The target is isopropylmalate/homocitrate/citramalate synthase from Cyanobacteriota.

Target sequence: MKEREDFLHPRNRYYGDFTPENLAFNANLQEFAQKITYICSLETGGKISAEKAYKDIKMLWKDLKSSKKQLGIGQKPPSTEEQNSP

Starting minibinder: SEDDIDDEYDEILQELARIIIKILRRNGGNYDNFSEEEQRLLALIMQLIREIAMAAFMQGDSSEAVKKRIRTYRRQVKRLEGLLEKIEEEEDDQ

In silico complex, binder last:
Amino acid sequence: MKEREDFLHPRNRYYGDFTPENLAFNANLQEFAQKITYICSLETGGKISAEKAYKDIKMLWKDLKSSKKQLGIGQKPPSTEEQNSP
Amino acid sequence: SEDDIDDEYDEILQELARIIIKILRRNGGNYDNFSEEEQRLLALIMQLIREIAMAAFMQGDSSEAVKKRIRTYRRQVKRLEGLLEKIEEEEDDQ
């Protein structure tokens, strides 16, 4: 089932409608994963300790969950490049 | 409880980060230097991270369903750790 990307995706990840809510949600997931890789780069580059990196990942996780609760209707994406994300 | 579930997810995310850090250490902290196997491993890790984030957003699942999902994620982490060990083992053999 998961390997066949048919129209029969009974429980699919959201895939592409361009509503503001869906775009913000997908951006939040992508940003979360990207921030984890950035934290890993900081640790490897000697900018933060391993302990600090894991603590920062934990805070990212908590922030992601808080963002979901707070924005059940419209998420407020983190400002990384533009103040206007959706 | 929800606190226990969050601790499980946090632990899984830390394990995934440890794998990424180990690959980065092999490459001078530069993702551009990853071998094809390392790039594939990173892609699998990133996909799992996104799946974990997605699953945490999904409400209404029973506690049993969530625990089964966490067991699946832990199995996938072990598989990813195994891939890293193969990469490291090949280096040690050389």

All structures and outcomes here are computed predictions, and none has been checked by experiment.

## Design 1: Four hydrophobic positions

With the starting minibinder as the reference, what does L13F/I23L/Y31I/M54Q do? Binder Leu13 touches target Phe32 and Trp61, Tyr31 hydrogen-bonds to the target's Thr37 backbone, and Met54 meets target Phe25 and Leu29. Ile23 has no stable partner.

Result: The design is predicted to bind far worse. It cannot be placed reliably on the target, so no contacts reveal which mutation is responsible.

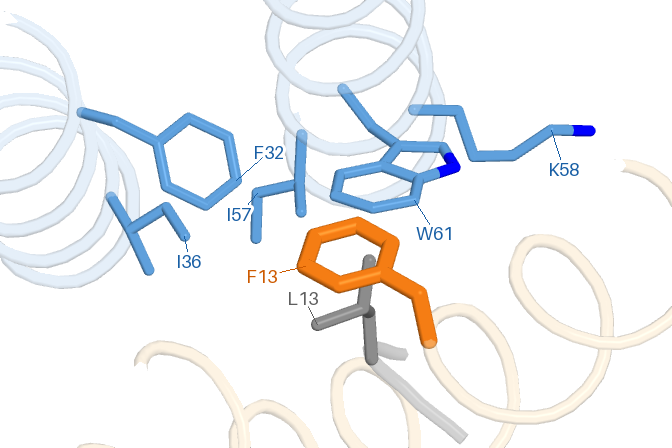
L13F near target Phe32 and Trp61, with the old side chain gray, the new one orange and target residues blue. These views use one predicted model apiece and draw its polar contacts as dashes; the text goes by what most predictions agree on, which may be fewer bonds.

## Design 2: Two glutamates

How does Y9E/L24M/M46Y/Q59E fare? Binder Tyr9 rests against target Trp61, Leu24 against target Cys40 and Thr44, Met46 against target Ala33 and Thr37, and Gln59 against target Lys68.

Result: These mutations are predicted to impair binding severely, and no dependable complex emerges. Charge beside the tryptophan or a bulky ring against the target's helix could be the cause.

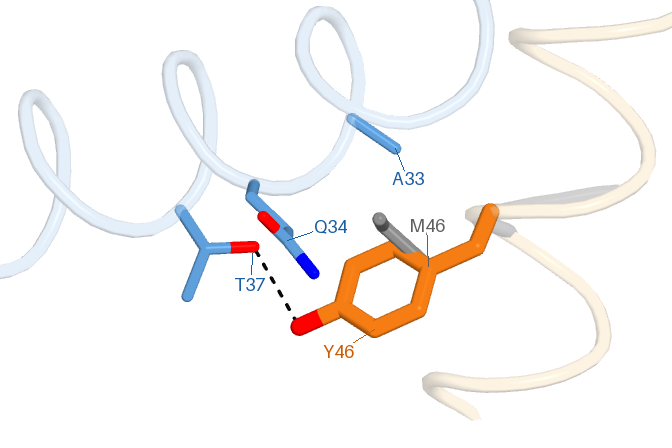
M46Y beside target Ala33, Gln34 and Thr37.

## Design 3: Redistributing bulk

What about I21A/I49M/A53Y/F57Q? Binder Ile21 contacts target Cys40 and Glu43. On the binder's second helix, Ile49 and Ala53 share target Phe32, while Phe57 reaches target Phe25, Leu64 and Lys68.

Result: The combination is predicted to be very harmful. Its placement is uncertain, but it may remove hydrophobic contact at positions 21 and 57 while overfilling 53.

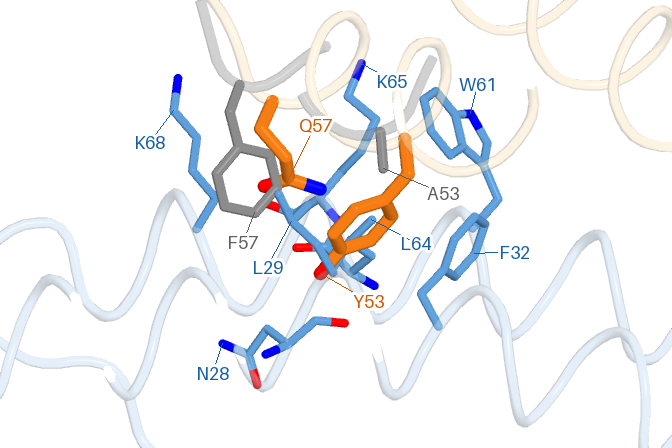
A53Y/F57Q overlaid on the reference pose, near target Phe32, Leu64 and Lys68.

## Design 4: A loop hydroxyl

What follows from Y31F/Q47M? The binder's loop residue Tyr31 leans on target Thr37 and hydrogen-bonds to its backbone, whereas binder Gln47 makes no lasting contact.

Result: This pair is predicted to bind much worse, with no trustworthy position on the target. Phenylalanine lacks tyrosine's hydroxyl, which may matter in this reference, though Q47M cannot be excluded.

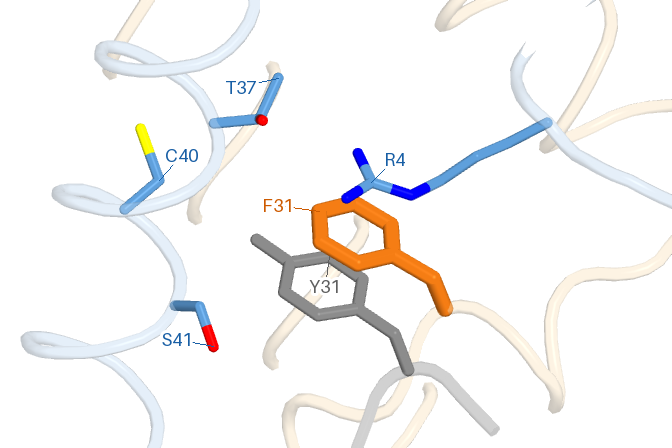
Y31F with target Thr37, Cys40 and Ser41.

## Design 5: Rearranging charges

Does Y9E/R18Y/I21V/Q76K change the fit? Along the binder's first helix, Tyr9 meets target Trp61, Arg18 meets target Tyr54, and Ile21 meets target Cys40 and Glu43. Gln76, on its third helix, has no regular partner.

Result: The set is predicted to impair binding greatly, leaving no reliable complex to inspect. Y9E and a smaller residue at 21 have both appeared in earlier setbacks, but neither is isolated.

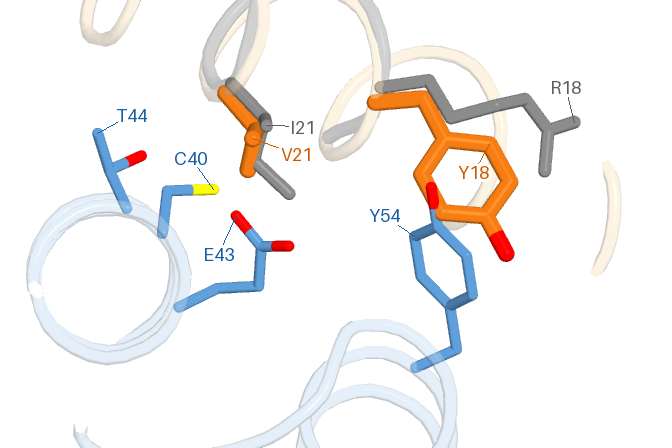
R18Y/I21V overlaid on the reference pose, near target Cys40, Glu43 and Tyr54.

## Design 6: Along the second helix

What happens with M46E/A56V? Binder Met46 lies across target Ala33 and Thr37, and binder Ala56 sits against target Trp61.

Result: The design is predicted to bind worse. Val56 keeps its tryptophan contact, but Glu46 only grazes target Ala33 and Gln34. The binder shifts, and its Tyr31 leaves target Thr37. A carboxylate probably suits this uncharged patch poorly, although the larger valine could also drive the shift.

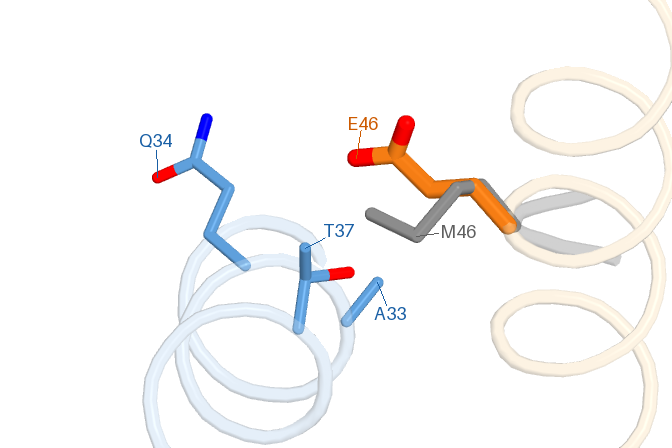
M46E facing target Ala33, Gln34 and Thr37.

## Design 7: Two tyrosines

How does the target receive L13Y/I21Y? Binder Leu13 adjoins target Phe32 and Trp61, and binder Ile21 adjoins target Cys40 and Glu43.

Result: Together the tyrosines are predicted to be highly harmful. No clear binding arrangement is found, so crowding or a buried hydroxyl remains a guess.

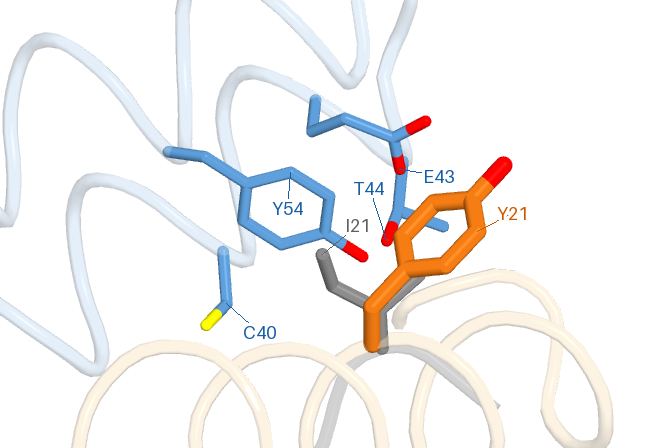
I21Y overlaid on the reference pose, beside target Cys40, Glu43 and Thr44.

## Design 8: Histidine and aspartate

What would you expect from L42H/Q59D? Binder Leu42, on the second helix, has no consistent target contact, while the binder's loop residue Gln59 touches target Lys68.

Result: The pair is predicted to improve binding and becomes the reference. His42 hydrogen-bonds to target Thr37, which loses its backbone bond to binder Tyr31 and its contact with binder Met46. Asp59 finds no steady partner, so the histidine seems the likelier contributor, though neither is tested alone.

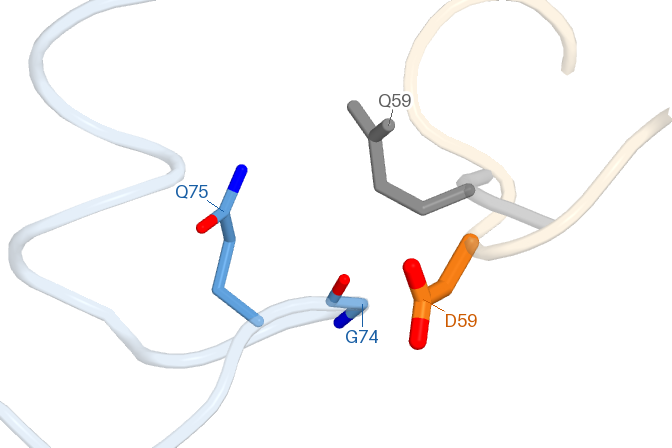
Q59D near target Gly74 and Gln75, with the old binder overlaid on the new pose.

## Design 9: One helical turn apart

Where does D10A/L13F lead? Binder Asp10 lies against target Lys58, and binder Leu13 against target Phe32 and Trp61.

Result: This design is predicted to bind better, and both mutations join the reference. Both positions keep their partners, and Phe13 adds target Ile36. Binder Asp7 gains a salt bridge to target Lys58, and new hydrogen bonds reach target Trp61 and Tyr54. The ring plausibly fills the hydrophobic patch more fully, suggesting that L13F was not the main problem in Design 1.

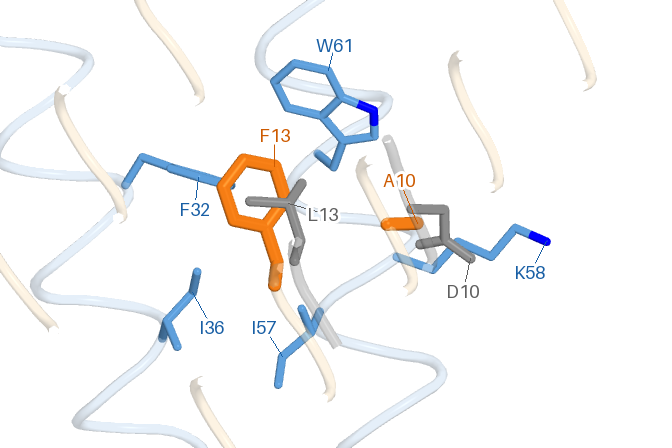
D10A/L13F among target Phe32, Ile36, Lys58 and Trp61.

## Design 10: A ring at 49

Next, what does I49Y/D61H do? Binder Ile49 nestles among target Phe32, Ala33 and Ile36, while Asp61, in a binder loop, makes no persistent contact.

Result: The mutations are predicted to impair binding sharply. Tyr49 loses target Ala33, binder Phe13 loses target Ile36, and His61 remains unengaged. The tyrosine probably disturbs closely fitted neighbours.

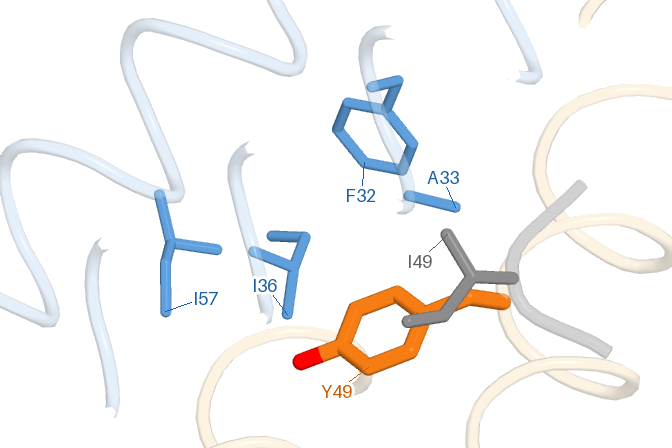
I49Y against target Phe32, Ala33 and Ile36.

## Design 11: Replacing two aspartates

How much does D6Y/D59S matter? Binder Asp6 forms a salt bridge with target Lys65 and hydrogen-bonds through its backbone to target Trp61. Binder Asp59 only brushes target Lys68 and Gln75.

Result: The change is predicted to be harmless, without a gain, so the reference stays. Tyr6 keeps the backbone bond and lies against both former partners, perhaps offsetting the lost salt bridge. Ser59 has no stable contact.

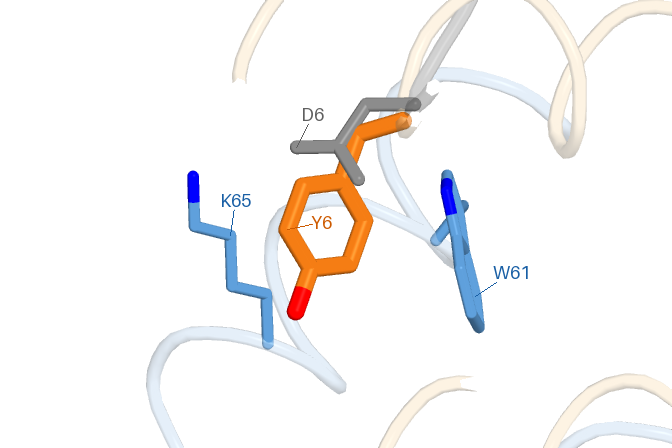
D6Y beside target Trp61 and Lys65.

## Design 12: Two isoleucines

What comes of I21K/I49Q? Binder Ile21 covers target Cys40 and Glu43, and binder Ile49 covers target Phe32, Ala33 and Ile36.

Result: The design is predicted to bind far worse, and the binder shifts. Lys21 hydrogen-bonds to target Thr44, but Gln49 merely skims target Leu29 and Ala33. New salt bridges from binder Asp3 to target Lys58 and Lys62 apparently cannot replace the hydrophobic fit.

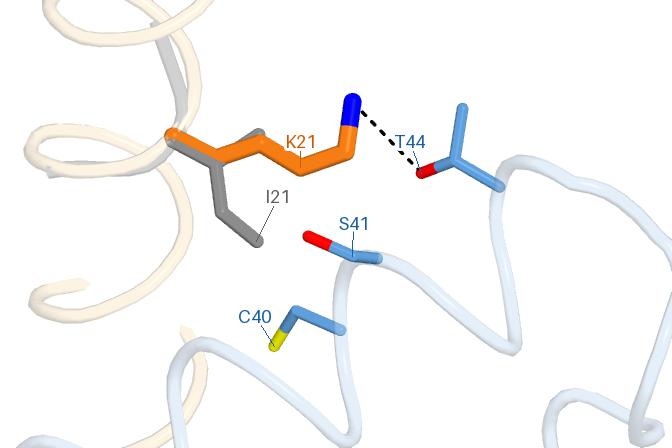
I21K near target Cys40, Ser41 and Thr44, with the old binder overlaid on the new pose.

## Design 13: Shape and polarity

How should F13H/L24M/I49L/D61Y turn out? Binder Phe13 and Ile49 share target Phe32 and Ile36, and also touch target Trp61 and Ala33, respectively. Binder Leu24 meets target Cys40 and Thr44, and Asp61 is unengaged.

Result: This set is predicted to be very harmful. His13 loses target Ile36, the only partner Leu49 keeps. Met24 adds target Ser41, and binder Tyr61 grazes target Trp61 and Lys65. Thinner hydrophobic contact at 13 and 49 is the likely cost.

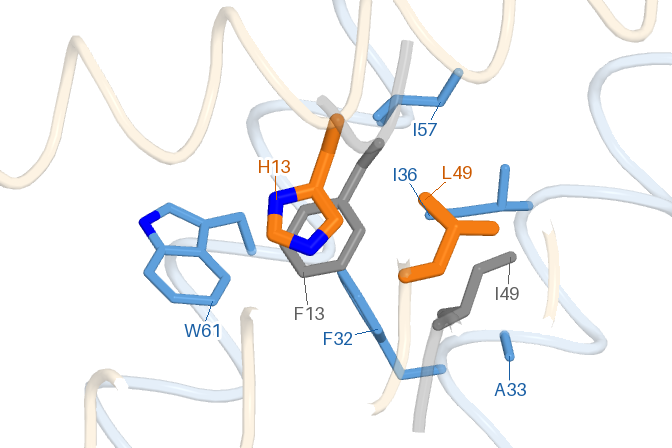
F13H/I49L around target Phe32, Ala33, Ile36 and Trp61.

## Design 14: Across two helices

What is the effect of A10F/Q14I/M54Q/F57L? Binder Ala10 touches target Lys58, and Gln14 contacts target Tyr54 and Ile57, hydrogen-bonding to the former's backbone. Binder Met54 meets target Leu29, while Phe57 spans target Phe25, Trp61, Leu64, Lys65 and Lys68.

Result: The mutations are predicted to improve binding, and all four enter the reference. Phe10 reaches target Tyr54, Ile57, Lys58 and Trp61, while the other three keep their neighbours. The added hydrophobic surface plausibly outweighs losses that include Gln14's hydrogen bond and binder Asp7's salt bridge, though no mutation can be credited alone.

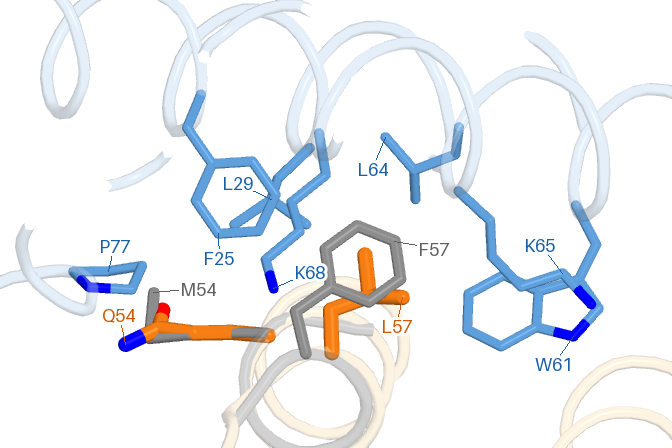
M54Q/F57L near target Phe25, Leu29, Leu64 and Lys68.

## Design 15: Two aromatics and a reversion

How does A17F/M46Y/Q54M/A56S compare? Binder Ala17 lightly brushes target Ile36, Cys40 and Ile57. Binder Met46 meets target Ala33 and Gln34, Gln54 meets target Leu29, and Ala56 meets target Trp61.

Result: It is predicted to bind much worse and has no dependable placement. The rings may lack room. M46Y also features in Design 2, again with other mutations.

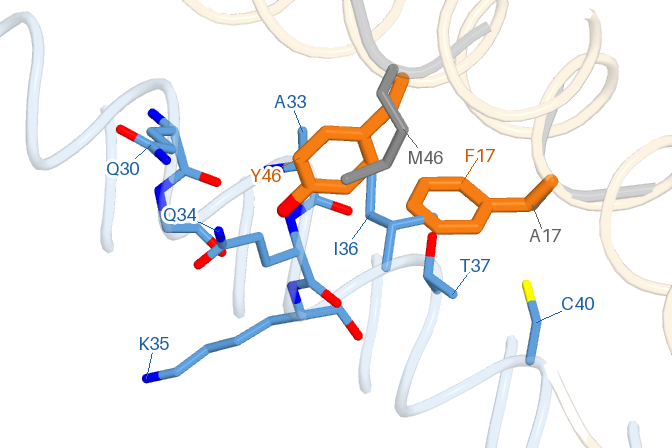
A17F/M46Y overlaid on the reference pose, near target Ala33, Ile36 and Cys40.

## Design 16: Two alanines

What does E2A/Q47A bring? Neither Glu2, on the binder's first helix, nor Gln47, on its second, consistently touches the target.

Result: The design is predicted to bind about equally well and is not kept. Neither alanine engages the target, which probably explains the indifference.

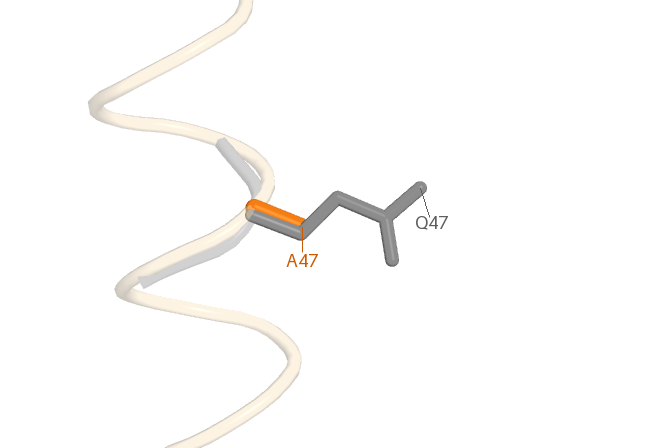
Q47A, with no target residue close enough to draw.

## Design 17: Two loops

What happens in the binder's loops with Y31E/M58Y? Tyr31 now rests on target Thr37 and Ser41, while Met58 has no regular partner.

Result: The pair is predicted to be harmless, and the reference stands. Glu31 only skims target Thr37, while Tyr58 reaches target Gly74 and Lys76. A loss and a gain may cancel, or both may be minor.

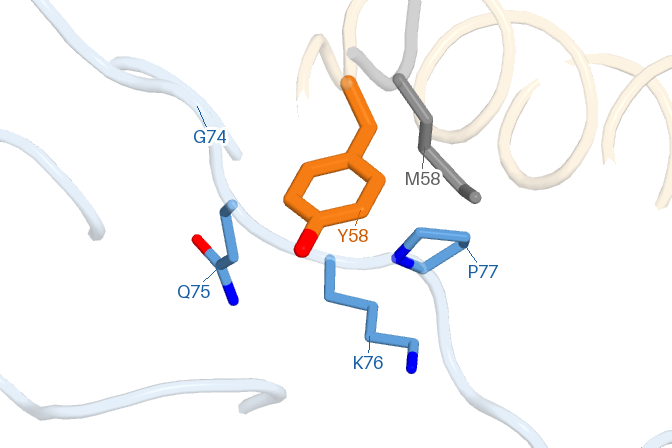
M58Y beside target Gly74, Gln75 and Lys76.

## Design 18: Hydrophobic exchanges

And how does L24I/Y31M fare? Binder Leu24 touches target Cys40, Ser41 and Thr44, and binder Tyr31 touches target Thr37 and Ser41.

Result: The mutations are predicted to leave binding about unchanged and are not carried forward. Ile24 keeps the same partners, and Met31 retains target Thr37. Unlike in Designs 1 and 4, the tyrosine seems dispensable, perhaps because binder His42 now bonds to that threonine.

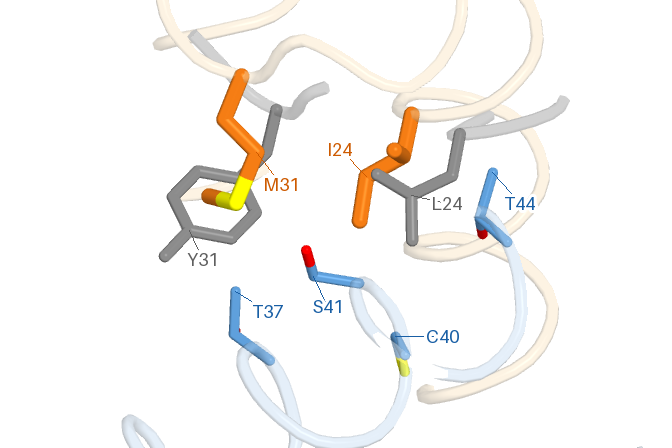
L24I/Y31M along target Thr37, Cys40, Ser41 and Thr44.

## What the target wants

Design 14 is the best overall. It carries D10F/L13F/Q14I/L42H/M54Q/F57L/Q59D and is predicted to bind far better than the start, with a confidently modelled interface.

Final sequence: SEDDIDDEYFEIFIELARIIIKILRRNGGNYDNFSEEEQRLHALIMQLIREIAQAALMDGDSSEAVKKRIRTYRRQVKRLEGLLEKIEEEEDDQ

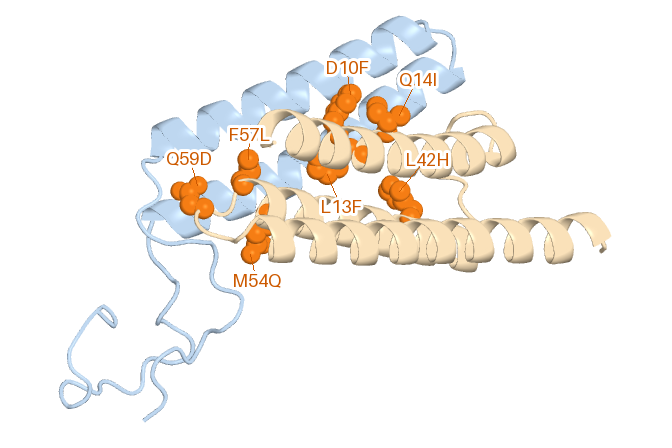
The final complex, with the target pale blue, the binder pale orange and side chains that differ from the start as orange spheres.

The predictions favor hydrophobic cover over target Phe32, Ile36, Tyr54, Ile57 and Trp61, supplied by binder Phe10, Phe13, Ile14 and Ile49. They also favor aliphatic side chains at binder positions 21 and 24 beside target Cys40, methionine at 46 over target Ala33, and leucine or phenylalanine at 57 near target Phe25 and Leu64.

Around this core, binder His42 hydrogen-bonds to target Thr37, and binder Asp6, Arg25 and Asp59 pair with target Lys65, Glu43 and Lys68, respectively. Binder positions 6, 59 and, in the improved design, 31 appear tolerant.

Because mutations always come in groups, the warnings are inferences. Every design that replaces binder Ile21, Met46 or Ile49 is predicted to bind worse. The predictions also favor keeping alanine at binder positions 17, 53 and 56, and avoiding glutamate at 9 and polar rings at 13.